Reading a minibinder's interface with RlmJ

The starting design is a 67-residue minibinder with two helices and a single strand, which slots between two strands of its target, the 23S rRNA methyltransferase RlmJ of Gammaproteobacteria.

Target sequence, possibly one domain of the protein: RRVAVHQGDGWLLPRAYLPAPEKRAVLLIDPPFEQADELQRCVAALDEAIGRMRQTVVVIWYPIKDERQLKRFYQALERSVAPKLLRAEL

Starting binder: SPTLPLPVDPDDPDDVRRYAEQVAERVVALLGDEGAFIFRFAGSRDPARRRVLLAVVAELVRELLAQ

The binder's strand, G35 to F41, makes backbone hydrogen bonds along target T56 to I64 on one edge and target K84 to L90 on the other. Its first helix rests against target L86 and L90, and its second against target V26, L28 and W61. All the complexes here are computer models, and the outcomes drawn from them are predictions, not measurements.

Each step alters the reference, meaning the best design so far. Residues belong to the binder unless marked as the target's.

1. What does F37K+R45F do? In mid-strand, F37 lies against target V59, L86 and A88, while loop residue R45 forms a salt bridge with target D30. Predicted binding is far weaker. The binder shifts, K37 loses the backbone pairing with target I60 and ends up beside target K84, and F45 trades the salt bridge for contact with target F33, W61 and P63. A charge probably suits the nonpolar site at 37 poorly, though either substitution could contribute.

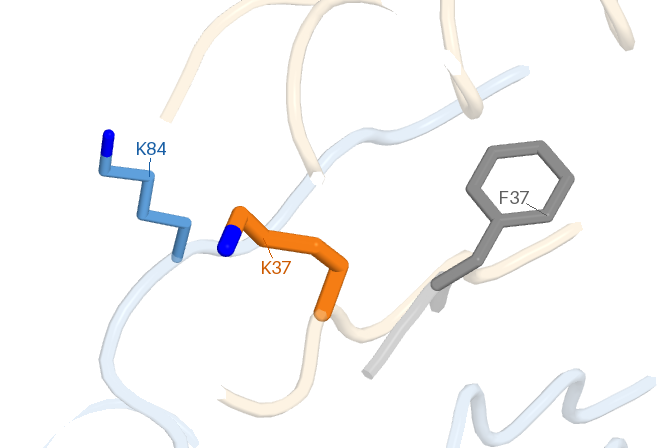
F37K near target K84, with the old binder overlaid on the new pose, the old side chain gray, the new one orange and the target blue. Dashes in these pictures mark polar contacts in a single prediction; the text follows the consensus of the predictions, so the two can differ.

2. How does F37K+V52I compare? The same phenylalanine is replaced, now along with V52, which touches target L90 from the second helix. This variant scores below the starting design. I52 keeps that contact, but the binder again shifts and K37 again sits by the like charge of target K84. The repeated pattern points to the lysine as the likely cause.

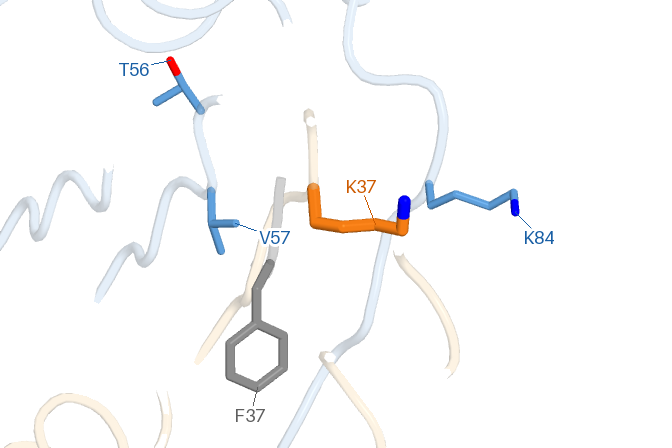
F37K with target T56, V57 and K84, the old binder overlaid on the new pose.

3. What about F37L+F41R? Besides F37 on its nonpolar patch, this replaces F41, which meets target W61, Y62 and P63 at the strand's end. Predicted affinity rises, and the variant becomes the reference. L37 retains the backbone pairing and the contacts with target V59 and L86, while R41 lies along target W61 and P63. Elsewhere, P2 gains a backbone bond to target R87. Position 37 apparently needs no aromatic ring, but the contacts do not reveal which substitution brings the gain.

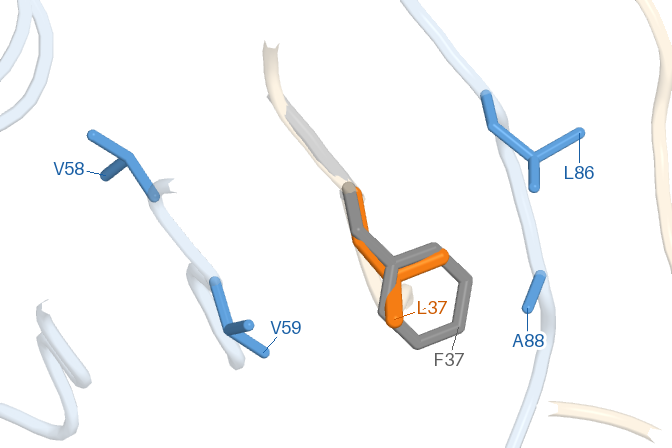
F37L among target V58, V59, L86 and A88.

4. What follows from R40E+R45T? In the reference, strand residue R40 touches target Y62 and pairs with target E67, and R45 pairs with target D30. By the model, the variant is less likely to bind. E40 finds a salt bridge with target R87 and a hydrogen bond to target Y74, but sits near the negative target E89. T45 makes no lasting contact. Removing positive charge from this acidic neighborhood plausibly costs more than the new bonds return.

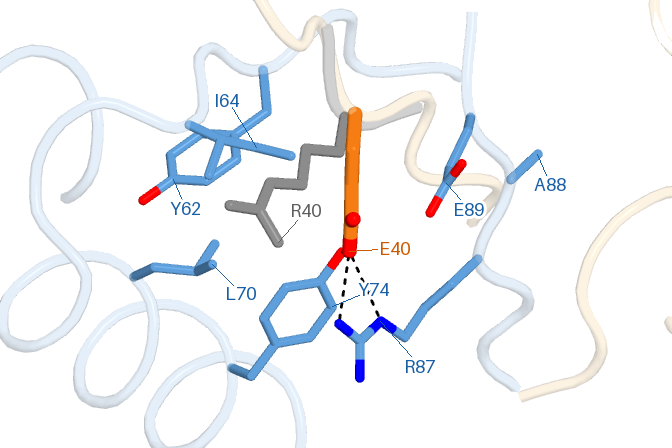
R40E with target Y62, Y74, R87 and E89.

5. How does E34S+I38L fare? E34, just before the strand, forms a salt bridge with target R54, and I38 nestles against target I60, Y62 and L77. The pair is superior by the score and is carried forward. S34 hydrogen-bonds to the backbone of target R54, while L38 keeps the old neighbors and also reaches target L85 and R87. Leucine's different branching may fill the pocket better, or serine may suit the loop; this step cannot separate the two.

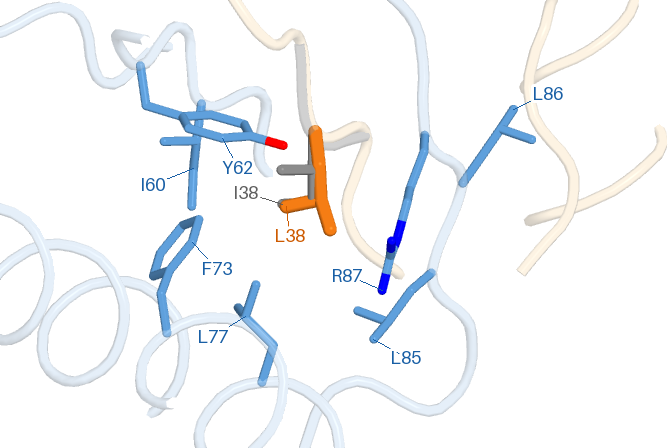
I38L surrounded by target I60, Y62, L77, L85 and R87.

6. What comes of P10L+A42S? Both sit in loops, P10 without a steady partner and A42 against target L90, to which it also bonds through the backbone. Predicted binding is essentially unchanged, so the reference stays. L10 only grazes target L90, and S42 preserves the backbone bond. Neither side chain seems to matter much here.

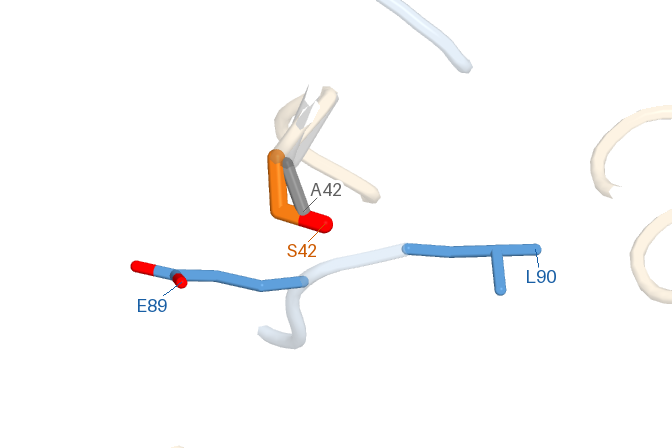
A42S beside target E89 and L90.

7. What happens with R40F+R41F+Q67R? R40 now pairs with target E89, R41 pairs with target D30 and lies on target W61, and the terminal Q67 brushes target R24. The variant scores far below the reference. The binder shifts, and its strand pairs differently: F40 bonds to target I60 and Y62, while F41 takes over the bonds to target A88 and L90. L31 loses its contacts, and R67 finds no steady partner. The two original arginines may help keep the strand in register.

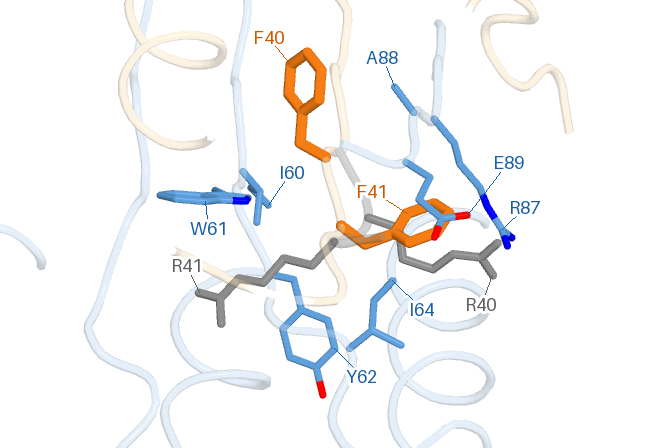
R40F and R41F with target I60, W61, Y62, A88 and E89, the old binder overlaid on the new pose.

8. Where does L4P+L31Y lead? L4, in the opening loop, touches target L86 and A88, and L31, in the first helix, covers target K84, L85 and L86. Predicted affinity falls sharply. P4 has no stable contact, and Y31 touches target V57 and K84 but leaves target L85 and L86. Both substitutions give up nonpolar contact along the same target strand, a likely source of the loss.

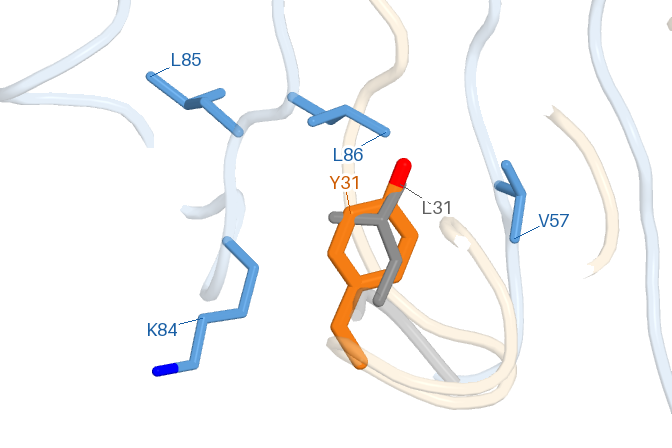
L31Y with target V57, K84, L85 and L86.

9. What is the effect of P5R+F39M+A42S? Loop residue P5 has no regular partner, strand residue F39 lies among target W61, A88, E89 and L90, and A42 adjoins target L90. Predicted binding is stronger, and all three enter the reference. M39 keeps the same neighbors, R5 just reaches target E89, and S42 holds its backbone bond. S1 and T3 gain contacts, but they also did in step 6 without benefit. Flexible methionine or the added positive charge may help, though the contacts do not settle it.

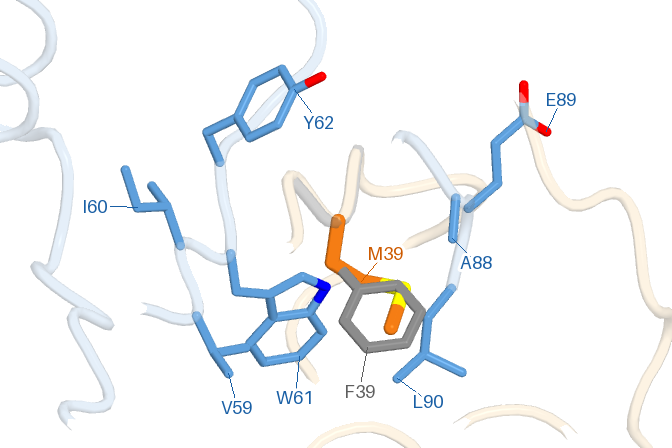
F39M among target W61, A88, E89 and L90.

10. And L31F+M39L? L31 covers target K84 to L86, while M39 touches target W61 and A88 to L90. The variant scores about level with the reference and is not adopted. F31 keeps its predecessor's contacts and adds target V57, whereas the L39 side chain reaches only target W61 and A88. Both sites seem to accept other nonpolar residues, although a gain at one could mask a loss at the other.

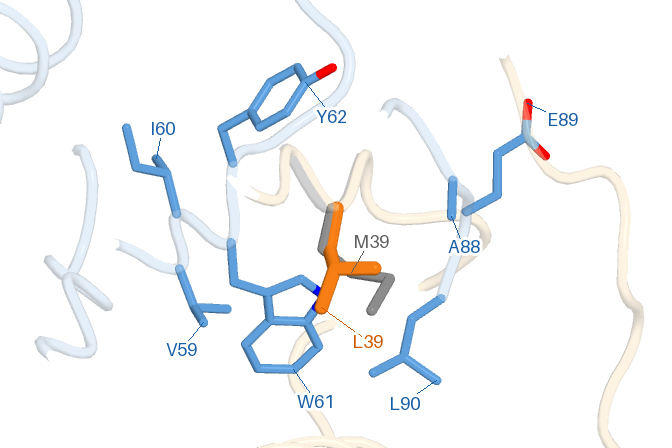
M39L with target W61, A88, E89 and L90.

11. How does the design respond to S34E+M39E+R41F? S34 bonds to the backbone of target R54, and M39 and R41 both lean on target W61. It is far less likely to bind, by the model. No reliable placement emerges, so there are no new contacts to read. Putting a negative charge in the largely nonpolar site at 39, near target E89, is one suspect, but two earlier substitutions are also undone.

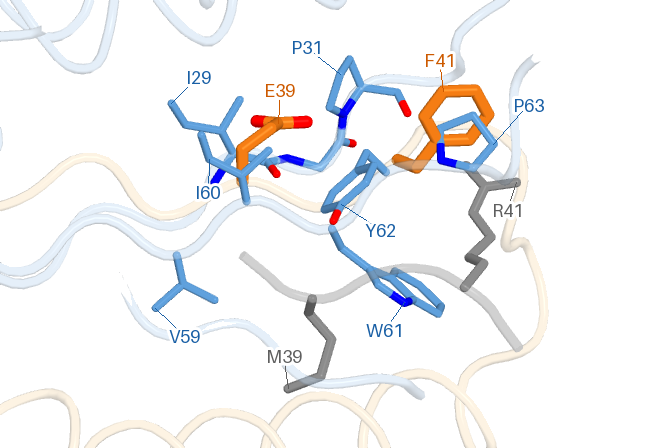
M39E and R41F overlaid on the reference's pose, with target D30, V59, W61, Y62 and P63.

12. What does A36I+V52Q bring? A36 engages target K84 and L86 through its backbone alone, and V52 touches target L90. The result is far inferior by the score. I36 reaches target L46, I60 and L85, but Q52 loses its hold and M39 parts from target A88 and L90. Bulk at 36 may disturb the strand's seating, and polar glutamine may be a poor partner for a leucine.

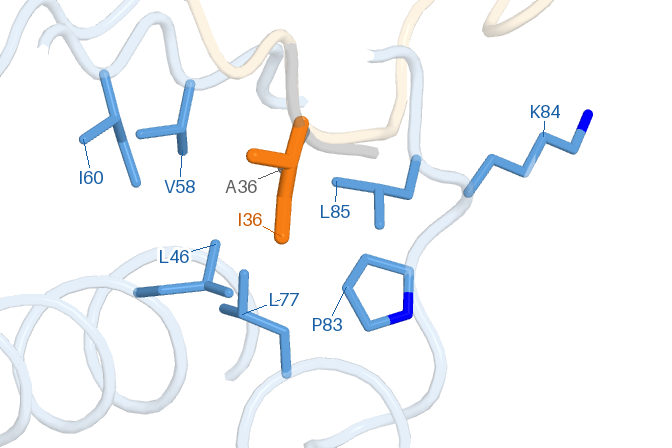
A36I facing target L46, I60, L77 and L85.

13. What of A36Q+L38Y? Alongside the small A36, this replaces L38, which fits among target I60, Y62, L77, L85 and R87. Predicted affinity falls steeply. Yet Q36 hydrogen-bonds to target S80 and the backbone of target L77, and Y38 reaches target L70, F73 and Y74. These added contacts do not explain the loss. Perhaps burying larger, more polar groups in a hydrophobic core costs more than they repay.

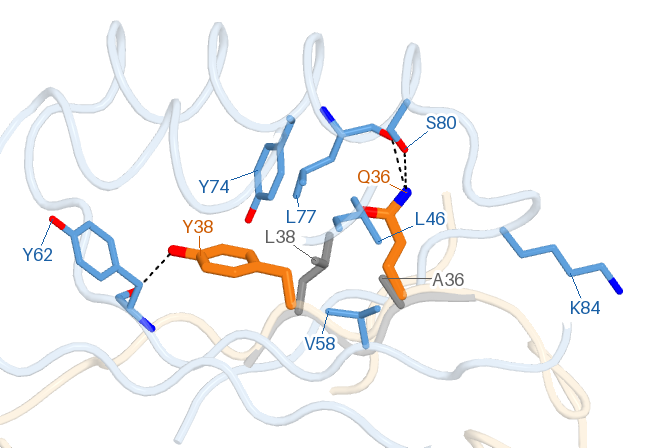
A36Q and L38Y with target L46, Y62, Y74, L77 and S80.

14. Which way does S34E+L37Y go? S34 sits by target R54 and P83, and L37 rests on target V59 and L86. Predicted binding is much weaker. E34 restores the original salt bridge and Y37 makes the contacts phenylalanine once did, while Y19 loses a hydrogen bond and M39 leaves target A88. Such modest changes hardly account for the drop. Burial of the tyrosine hydroxyl is a possible cost, as is the return to glutamate.

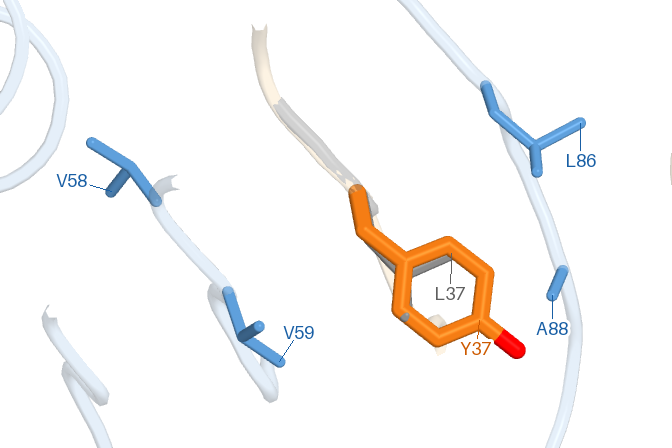
L37Y against target V58, V59, L86 and A88.

15. What results from G35P+A36E+Q67R? G35 makes backbone bonds with target T56 and V58, A36 does so with target K84 and L86, and Q67 skims target R24. This variant scores far below the reference. P35 loses the glycine's bonds, E36 loses its bond to target K84, and D33 unpairs from target T56; R67 remains marginal. Proline has no backbone NH to donate and probably frays the strand, while glutamate brings charge toward the core.

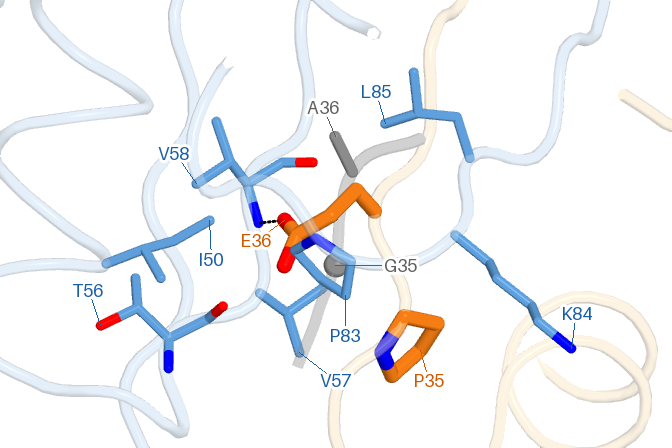
G35P and A36E with target T56, V57, V58, K84 and L85.

16. How does L38Q+R41L+R45I turn out? L38 occupies its hydrophobic pocket, R41 lies along target W61 to P63, and R45 pairs with target D30. By the model, binding becomes much less likely. Q38 keeps its backbone bonds but withdraws from target I60, Y62 and L85. L41 and I45 both touch target W61, but the salt bridge from 45 is gone. A poorly filled pocket and lost charge pairing probably share the blame.

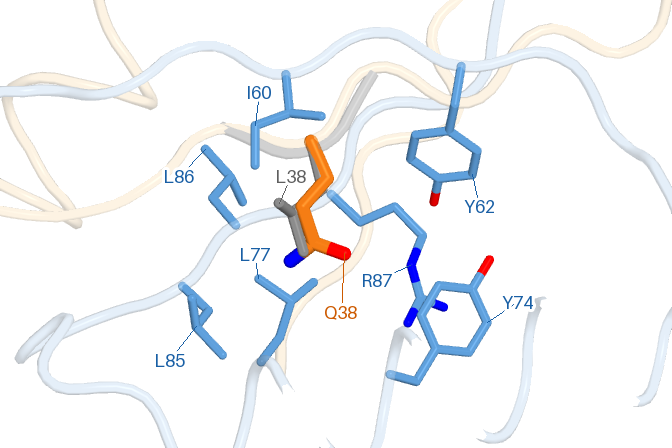
L38Q with target I60, Y62, L77, L85 and R87.

The best design overall comes from step 9. It carries P5R+E34S+F37L+I38L+F39M+F41R+A42S, scores far above the start and has a confidently modeled interface.

Final binder: SPTLRLPVDPDDPDDVRRYAEQVAERVVALLGDSGALLMRRSGSRDPARRRVLLAVVAELVRELLAQ

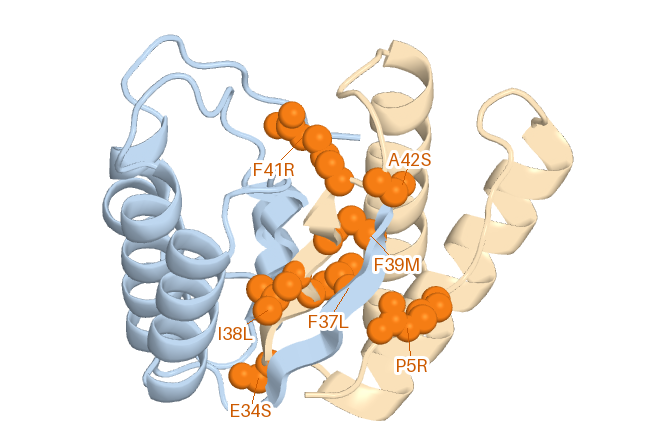
The final complex, with the target pale blue, the binder pale orange and the side chains that differ from the start as orange spheres.

The predictions favor a binder whose strand, from 35 to 41, pairs with the target along both edges. They favor glycine at 35, a small alanine at 36, leucines at 37 and 38, and a nonpolar residue such as methionine at 39. Around that strand, they favor serine at 34, nonpolar side chains at 31 and 52 to cover target L86 and L90, and arginines at 40, 41 and 45 near target E89, W61 and D30. Because the substitutions come in groups, each preference is an inference. On the same evidence, avoid proline in the strand, bulk at 36, charged or polar groups from 36 to 39, and removal of those arginines. Extra contacts alone are no sign of stronger predicted binding.